Scientist: Let me put both chains down first. The target is the sensor histidine kinase YpdA from a Spirochaetia bacterium, and this chain may be only one domain of it.
Target sequence: MQLAKDFITLESEFENINAYMAIEQARFGDKIAVQYEIEGDTSFLIPPLILQPLVENAVKHGLQKSLHPGSVVITARIEQDEASLCIADNGVGMEEAVLATIYGESHGLDNVNQRLINLYGSEYSLRIESKVGEGTKVWLRIPCNTES
The binder is a 94-residue minibinder.
Starting binder sequence: DELEIRIRARYRGRELLKIIRIRLSDDPRVRDRQRRLFRRLLAETVRAFAFLDVERIVVRFRFDDGFPPVVVEVRDGRLRIRFGDEVIVIELPR

Predicted complex (target, then binder):
Amino acid sequence: MQLAKDFITLESEFENINAYMAIEQARFGDKIAVQYEIEGDTSFLIPPLILQPLVENAVKHGLQKSLHPGSVVITARIEQDEASLCIADNGVGMEEAVLATIYGESHGLDNVNQRLINLYGSEYSLRIESKVGEGTKVWLRIPCNTES
Amino acid sequence: DELEIRIRARYRGRELLKIIRIRLSDDPRVRDRQRRLFRRLLAETVRAFAFLDVERIVVRFRFDDGFPPVVVEVRDGRLRIRFGDEVIVIELPR
């Protein structure tokens, strides 16, 4: 049972994300806005550093490369048995050819995806939707780790 | 039942924007945890913006029902944020 030892609350992960975003907003102000949309019990336990790499990816590869000001929207719908999460940016987006190779590159997306698969199985792999000029959305689900 | 806060600051002629939206739970214990997270994110954001020596910080709130108002005041170079029975005090840089 590794849950209580190595896992953190979503609450703590949001605090980590918020600290990262404060630094990036100071560096790039008008290019990066952040929005949190939270529903449910944020004491829900997740593996550490699951969301932060996804947010870093949105900022580094989506928004910092954009010619326009943009935003990252972090959505969490937390239910008793599962947390549904989305990291969405309105940055540059990715072409389909790049999407096909994203897990073979040194993106944080590959590391998070492998951790989710190892912990929960392939049905919990990341789902990525991206379109050039419109941005990227990354969806993930994290099941409750309590045995029931 | 939705709580929304918009935090705007002006830094070297640029706008910094953070929006926090929480859909409050009907379960009182979950709602208390949501209020705690909200307060922490707000305080952290205000501290970060104050550390940057921003020109000013504007905080706007939107409430549905049942959520106590957040009162923001400045006294003796300190920003005080009242949220229910709790008060967060942030030293403003000069």
Where on the target does it sit?

Colleague: On a helix and the strand that follows it. The target's helix offers E11, F14, E15, N18, A19, A22, Q25 and A26; its strand runs from A33 to E39, with loops at G29-D30 and G40-S43. The binder brings two elements. Its strand 2, around residues 14 to 23, pairs backbone to backbone with the target's strand, and its helix 1, around residues 30 to 52, lies against the target's helix. That surface is mixed: acidic at E11, E15, E37, E39 and D41, polar at N18 and Q25, small and greasy at A19 and A22. The effects we discuss, like the structures, are what a prediction model expects; none is measured, and real binding may differ.

Scientist: Start with I19->V + R40->E. I19 is in the binder's strand 2, and R40 is in helix 1. What happens?

Colleague: The pair is predicted to be harmful. V19 keeps everything I19 has: backbone pairing with the target's V34 and Y36, and packing on Q35. At position 40, the arginine's salt bridges to the target's E11 and E15 disappear, and the new glutamate sits near E15. Like charges repel, so R40->E is the likelier cause, though this design doesn't separate the two. The running best remains the starting design.

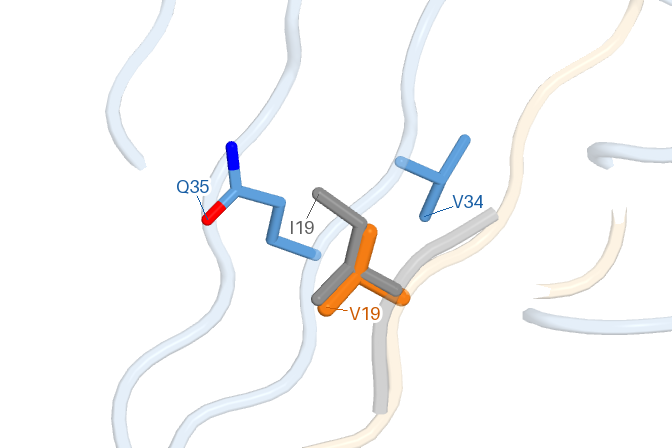
Close-up of I19->V beside the target's V34 and Q35, with the old side chain in gray, the new one in orange and the target's residues in blue. Each close-up shows one of several predicted models, with close polar atoms joined by dashes; the discussion ignores those that don't recur across predictions.

Scientist: Next, two arginines in strand 2: R14->A + R21->E.

Colleague: That design is strongly disfavored by the calculation, and the model no longer places the binder with any confidence. Before the change, R14 packs on the target's D30, while R21 pairs through its backbone with Y36 and I38 and lies along E37. A glutamate facing E37 would put two negative charges together, which may contribute. The alanine's share is unknown. Neither mutation is kept.

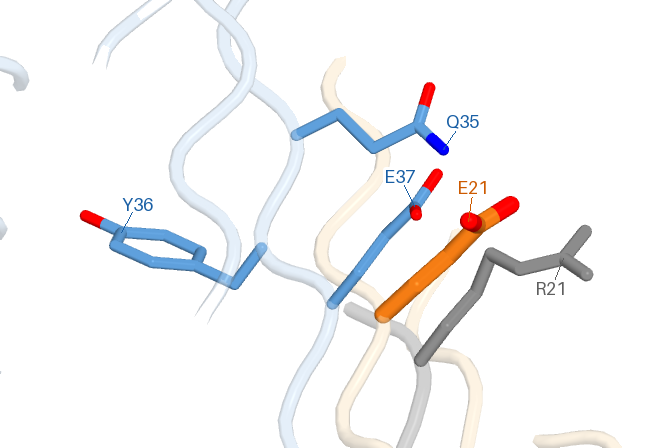
Close-up of R21->E, laid onto the earlier design's pose, near the target's Q35, Y36 and E37.

Scientist: Then I19->Y + R36->H, the second in helix 1 opposite the target's E11.

Colleague: It is expected to be a weaker binder. Y19 still pairs with V34 and Y36 and packs on Q35, but the neighboring L17 loses its backbone pairing with V34. H36 has only slight contact with E11, where R36 forms a salt bridge. Histidine is a less dependable positive charge than arginine, so that loss is a plausible reason, but the tyrosine isn't cleared. The running best is unchanged.

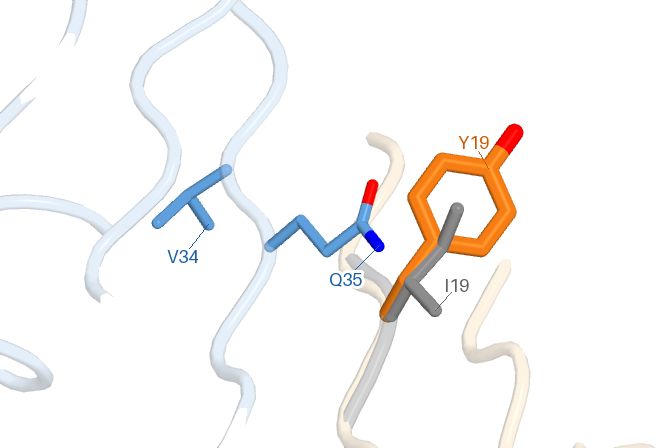
Close-up of I19->Y with the target's V34 and Q35.

Scientist: Now a single mutation, L16->S. L16 is in strand 2, over the target's Q25 and G29.

Colleague: It is predicted to be neutral. S16 keeps its packing on G29 and gives up Q25, as expected from a smaller side chain. Around it, the binder's E15 gains a backbone pairing with the target's D30, while L17 lets go of A33 and K18 no longer packs on N18. Those gains and losses may roughly offset each other. L16 stays in the running best.

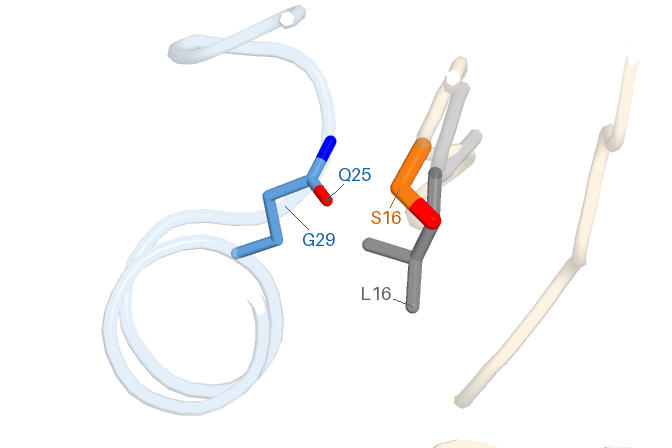
Close-up of L16->S with the target's Q25 and G29.

Scientist: What about F49->W, in helix 1 near the target's Q25?

Colleague: This one is predicted to be beneficial. F49 makes only slight contact with Q25, whereas W49 packs on A22. Nearby, L41 also gains packing on the target's E15. Tryptophan has a larger aromatic surface than phenylalanine, which probably helps it cover the small alanine. The running best now carries W49.

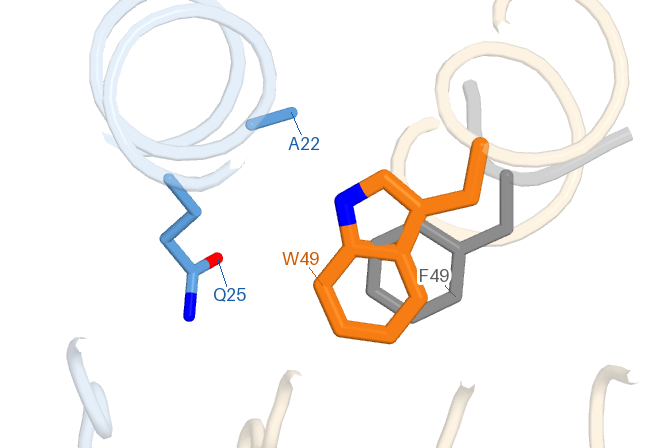
Close-up of F49->W with the target's A22 and Q25.

Scientist: With W49 in place, consider R21->H + I22->T + R33->G. The first two are in strand 2, the third in helix 1.

Colleague: Together they are predicted to be damaging. H21 keeps the backbone pairing with Y36 and I38 but loses the salt bridge to the target's E37. T22 gains a side-chain hydrogen bond to the backbone of I38. G33 gives up R33's salt bridge to D41 and its packing on S43. R23 also drops its backbone pairing with I38. Removing positive charge opposite two acidic residues is a likely reason, but the three mutations aren't separated. None is carried forward.

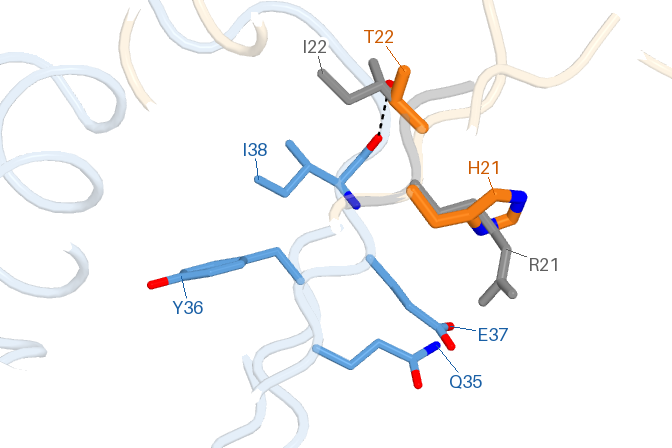
Close-up of R21->H + I22->T with the target's Q35, Y36, E37 and I38.

Scientist: Back to the start of strand 2, with R14->Q alone.

Colleague: Harmless, according to the prediction, but no improvement. R14's side chain bonds to the backbone of the target's G29 and packs on G29 and D30, and Q14 does all of that too. The contacts seem to need a polar side chain here more than a charge. R14 stays.

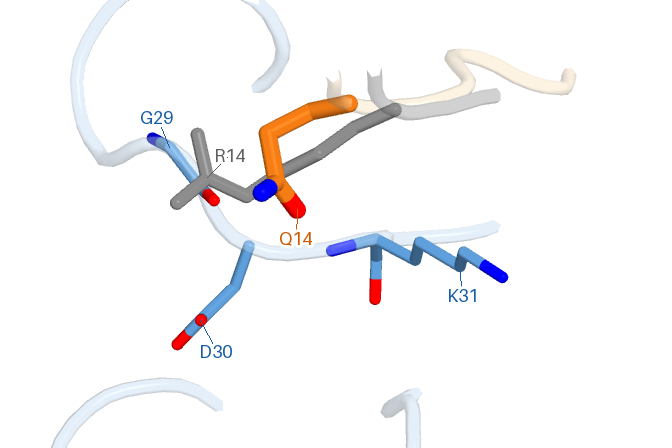
Close-up of R14->Q with the target's G29, D30 and K31.

Scientist: Try E15->I + R40->M + L41->T. That is the binder's own E15, in strand 2, plus two neighbors in helix 1.

Colleague: The model expects a much weaker binder and finds no dependable placement for it. Beforehand, the binder's E15 packs on the target's K31, R40 bridges the target's E11 and E15, and L41 packs on E15 and N18. Methionine has no charge to offer those acids, and threonine is smaller than leucine. Either could matter, and so could the isoleucine; the combination doesn't say which. All three original residues stay.

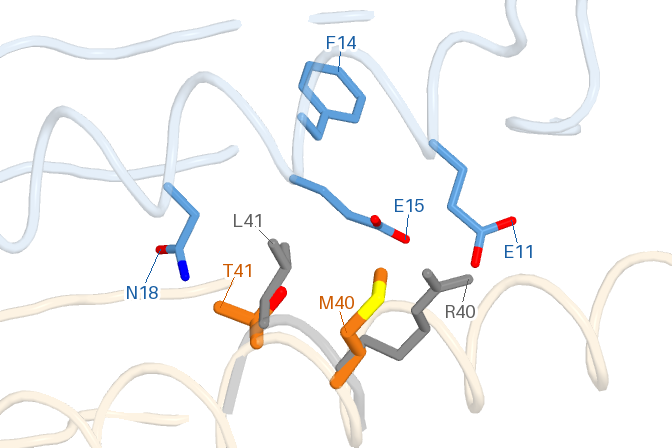
Close-up of R40->M + L41->T with the target's E11, F14, E15 and N18.

Scientist: And L17->K, in strand 2 near the target's A33?

Colleague: It is tolerated, with no real change predicted. L17 packs on A33 and K17 doesn't, but the backbone hydrogen bonds to Q25 and V34 both remain. Since the backbone makes those bonds, the side chain probably matters less here. R14's packing on D30 and K18's on N18 also go, at no visible cost. The running best keeps L17.

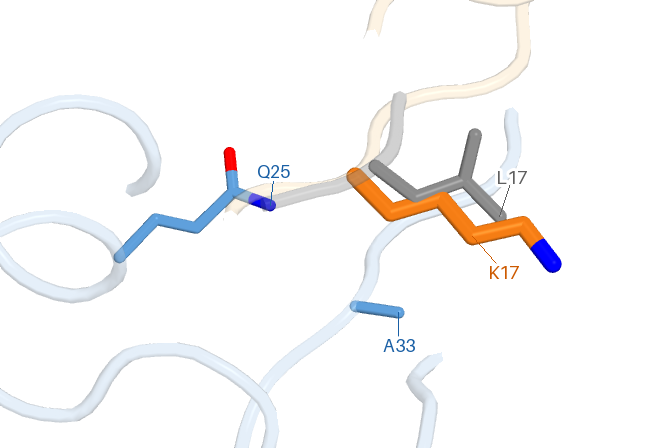
Close-up of L17->K with the target's Q25 and A33.

Scientist: Now K18->Q + E44->Q, one in strand 2 and one in helix 1, both touching the target's N18.

Colleague: The calculation favors this design. Q18 keeps a hydrogen bond to N18, adds one to Q25, and still packs on V34 and Y36. Q44 keeps E44's bond to N18, adds a side-chain bond to the backbone of the target's E15, and packs on N18 and A19. An amide can both donate and accept hydrogen bonds, which plausibly suits this polar patch. The two glutamines arrive together, so neither earns the credit alone. Both join W49 in the running best.

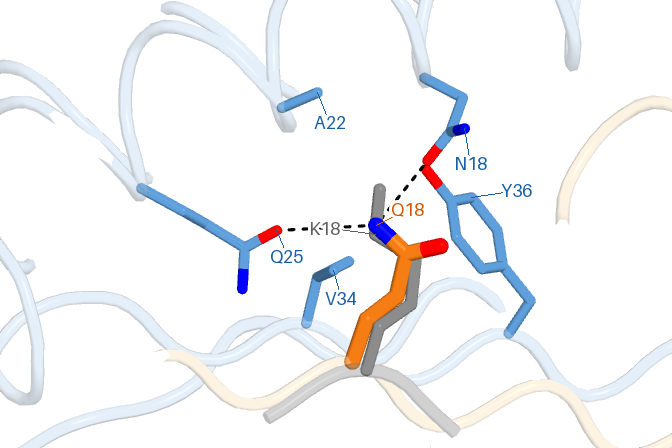
Close-up of K18->Q with the target's N18, A22, Q25, V34 and Y36.

Scientist: On that background, L17->E by itself?

Colleague: Neutral again in the prediction. E17 keeps the backbone bond to Q25, though the pairing with V34 is no longer seen, and R23 loses its salt bridge to the target's E39. The contacts alone would suggest a small cost, and they don't explain why none appears. L17 stays for now.

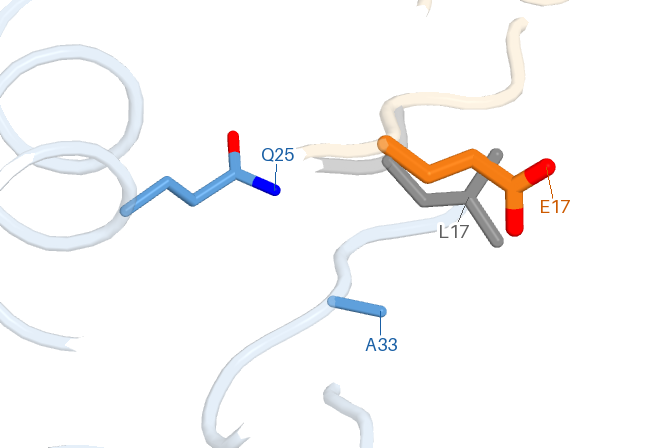
Close-up of L17->E with the target's Q25 and A33.

Scientist: Take the same L17->E with two helix 1 mutations: L17->E + F38->A + A48->I.

Colleague: This combination is predicted to be advantageous. E17 holds both backbone bonds, to Q25 and V34. F38 has no steady contact with the target, and neither does A38. A48 only grazes A22, while I48 packs on A19 and A22. R21 gains a hydrogen bond to Q35, and Q18 and I20 lose their packing on Y36. L17->E alone is neutral, so the gain probably needs the other two. The larger greasy side chain at 48 is the likelier source, but F38->A isn't ruled out. All three enter the running best.

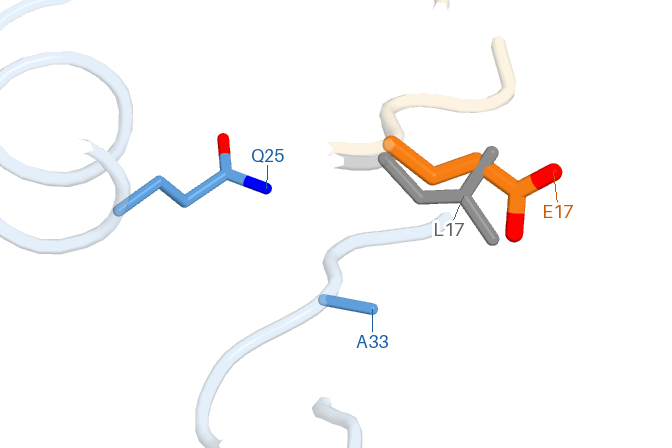
Close-up of L17->E, from the design that also carries F38->A and A48->I, with the target's Q25 and A33.

Scientist: I19->V comes back, now with F63->D in strand 3.

Colleague: No meaningful change is predicted. V19 repeats I19's contacts with V34, Y36 and Q35, and position 63 has no steady contact with the target before or after. Valine and isoleucine are both greasy and similar in shape, so the match is unsurprising. The running best stands.

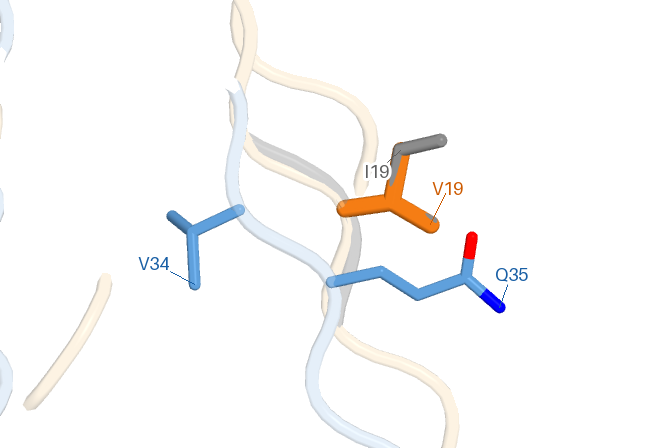
Close-up of I19->V, from the design with F63->D, with the target's V34 and Q35.

Scientist: And R14->E + I19->V?

Colleague: Also predicted to be neutral. V19 again matches I19. E14 still packs on the target's G29, but it loses R14's side-chain bond to the backbone of R27 and sits near D30, a like charge. That looks unfavorable on paper, and the contacts don't show what makes up for it. Neither mutation is adopted.

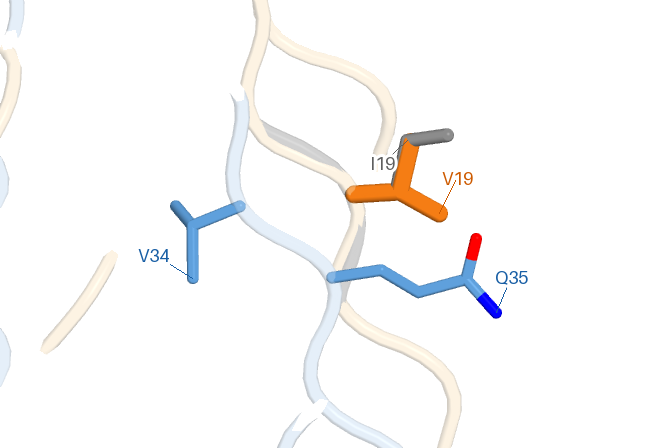
Close-up of I19->V, from the design with R14->E, with the target's V34 and Q35.

Scientist: The same pair with a strand 1 change added: E2->I + R14->E + I19->V.

Colleague: The calculation rates it level with the running best, which therefore stays. Position 2 has no steady contact with the target either way, and positions 14 and 19 behave as in the previous design. R21 loses its hydrogen bond to Q35 and its salt bridge to E37, yet no penalty shows, and the contacts don't say why.

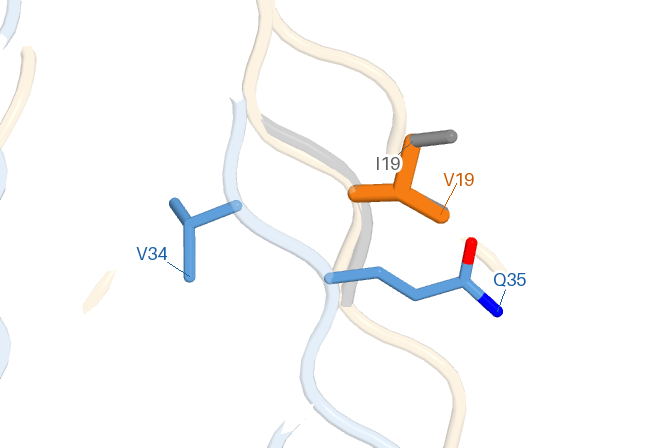
Close-up of I19->V, from the design with E2->I and R14->E, with the target's V34 and Q35.

Scientist: Then I20->E + Q44->L + I48->V, one in strand 2 and two in helix 1.

Colleague: Strongly deleterious, by the prediction, with no confident placement of the binder. I20 has only slight contact with Y36. Q44 bonds to N18 and to the backbone of E15 and A19, and I48 packs on A19 and A22. Leucine's side chain can't form hydrogen bonds, so Q44->L may well hurt, but the three aren't tested apart. None is kept.

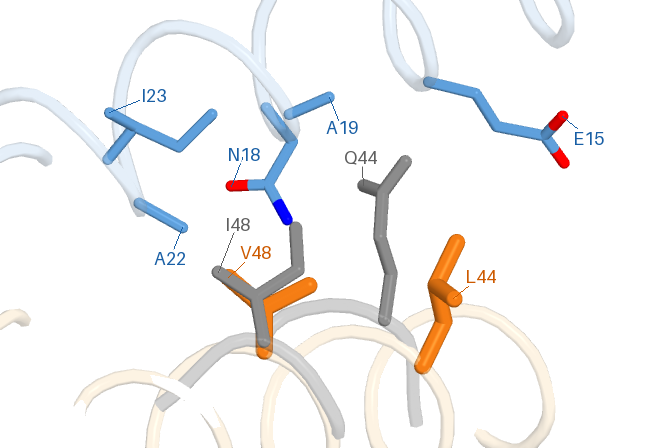
Close-up of Q44->L + I48->V, laid onto the earlier design's pose, with the target's E15, N18, A19, A22 and I23.

Scientist: So which design is the overall best?

Colleague: The one with L17->E + K18->Q + F38->A + E44->Q + A48->I + F49->W. It is predicted to be a far stronger binder than the starting design, with a confidently modelled interface.
Final binder sequence: DELEIRIRARYRGRELEQIIRIRLSDDPRVRDRQRRLARRLLAQTVRIWAFLDVERIVVRFRFDDGFPPVVVEVRDGRLRIRFGDEVIVIELPR

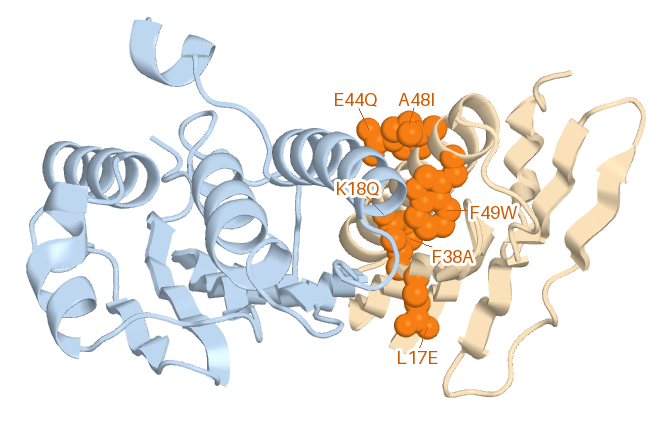
The whole final complex, with the target in pale blue, the binder in pale orange, and the side chains that differ from the start as orange spheres.

Scientist: What does this target want from a binder, then?

Colleague: The predictions favor a strand that pairs with the target's V34 to I38, and a helix that matches its neighbor residue by residue. In the helix, positions 33, 36 and 40 favor arginine, facing D41, E11 and E15. Every design that removes one of them is predicted to be worse, though always alongside other mutations. Positions 18 and 44 favor glutamine around N18, a gain seen only for the pair. Position 49 favors tryptophan over A22, the one improvement here that a single mutation isolates. Position 48 probably favors isoleucine over A19 and A22, and leucine at 41 looks worth keeping.

Scientist: And the strand?

Colleague: It is more forgiving. Position 19 accepts isoleucine or valine, 17 accepts leucine, lysine or glutamate, 16 accepts serine, and 14 accepts arginine, glutamine or, alongside I19->V, glutamate. Arginine at 21 is the cautious choice opposite E37: both designs that replace it fare worse, in company, yet another loses its salt bridge at no predicted cost. What to avoid is negative charge facing the target's acidic residues, above all at position 40, and trading away the helix's polar or greasy contacts several at a time.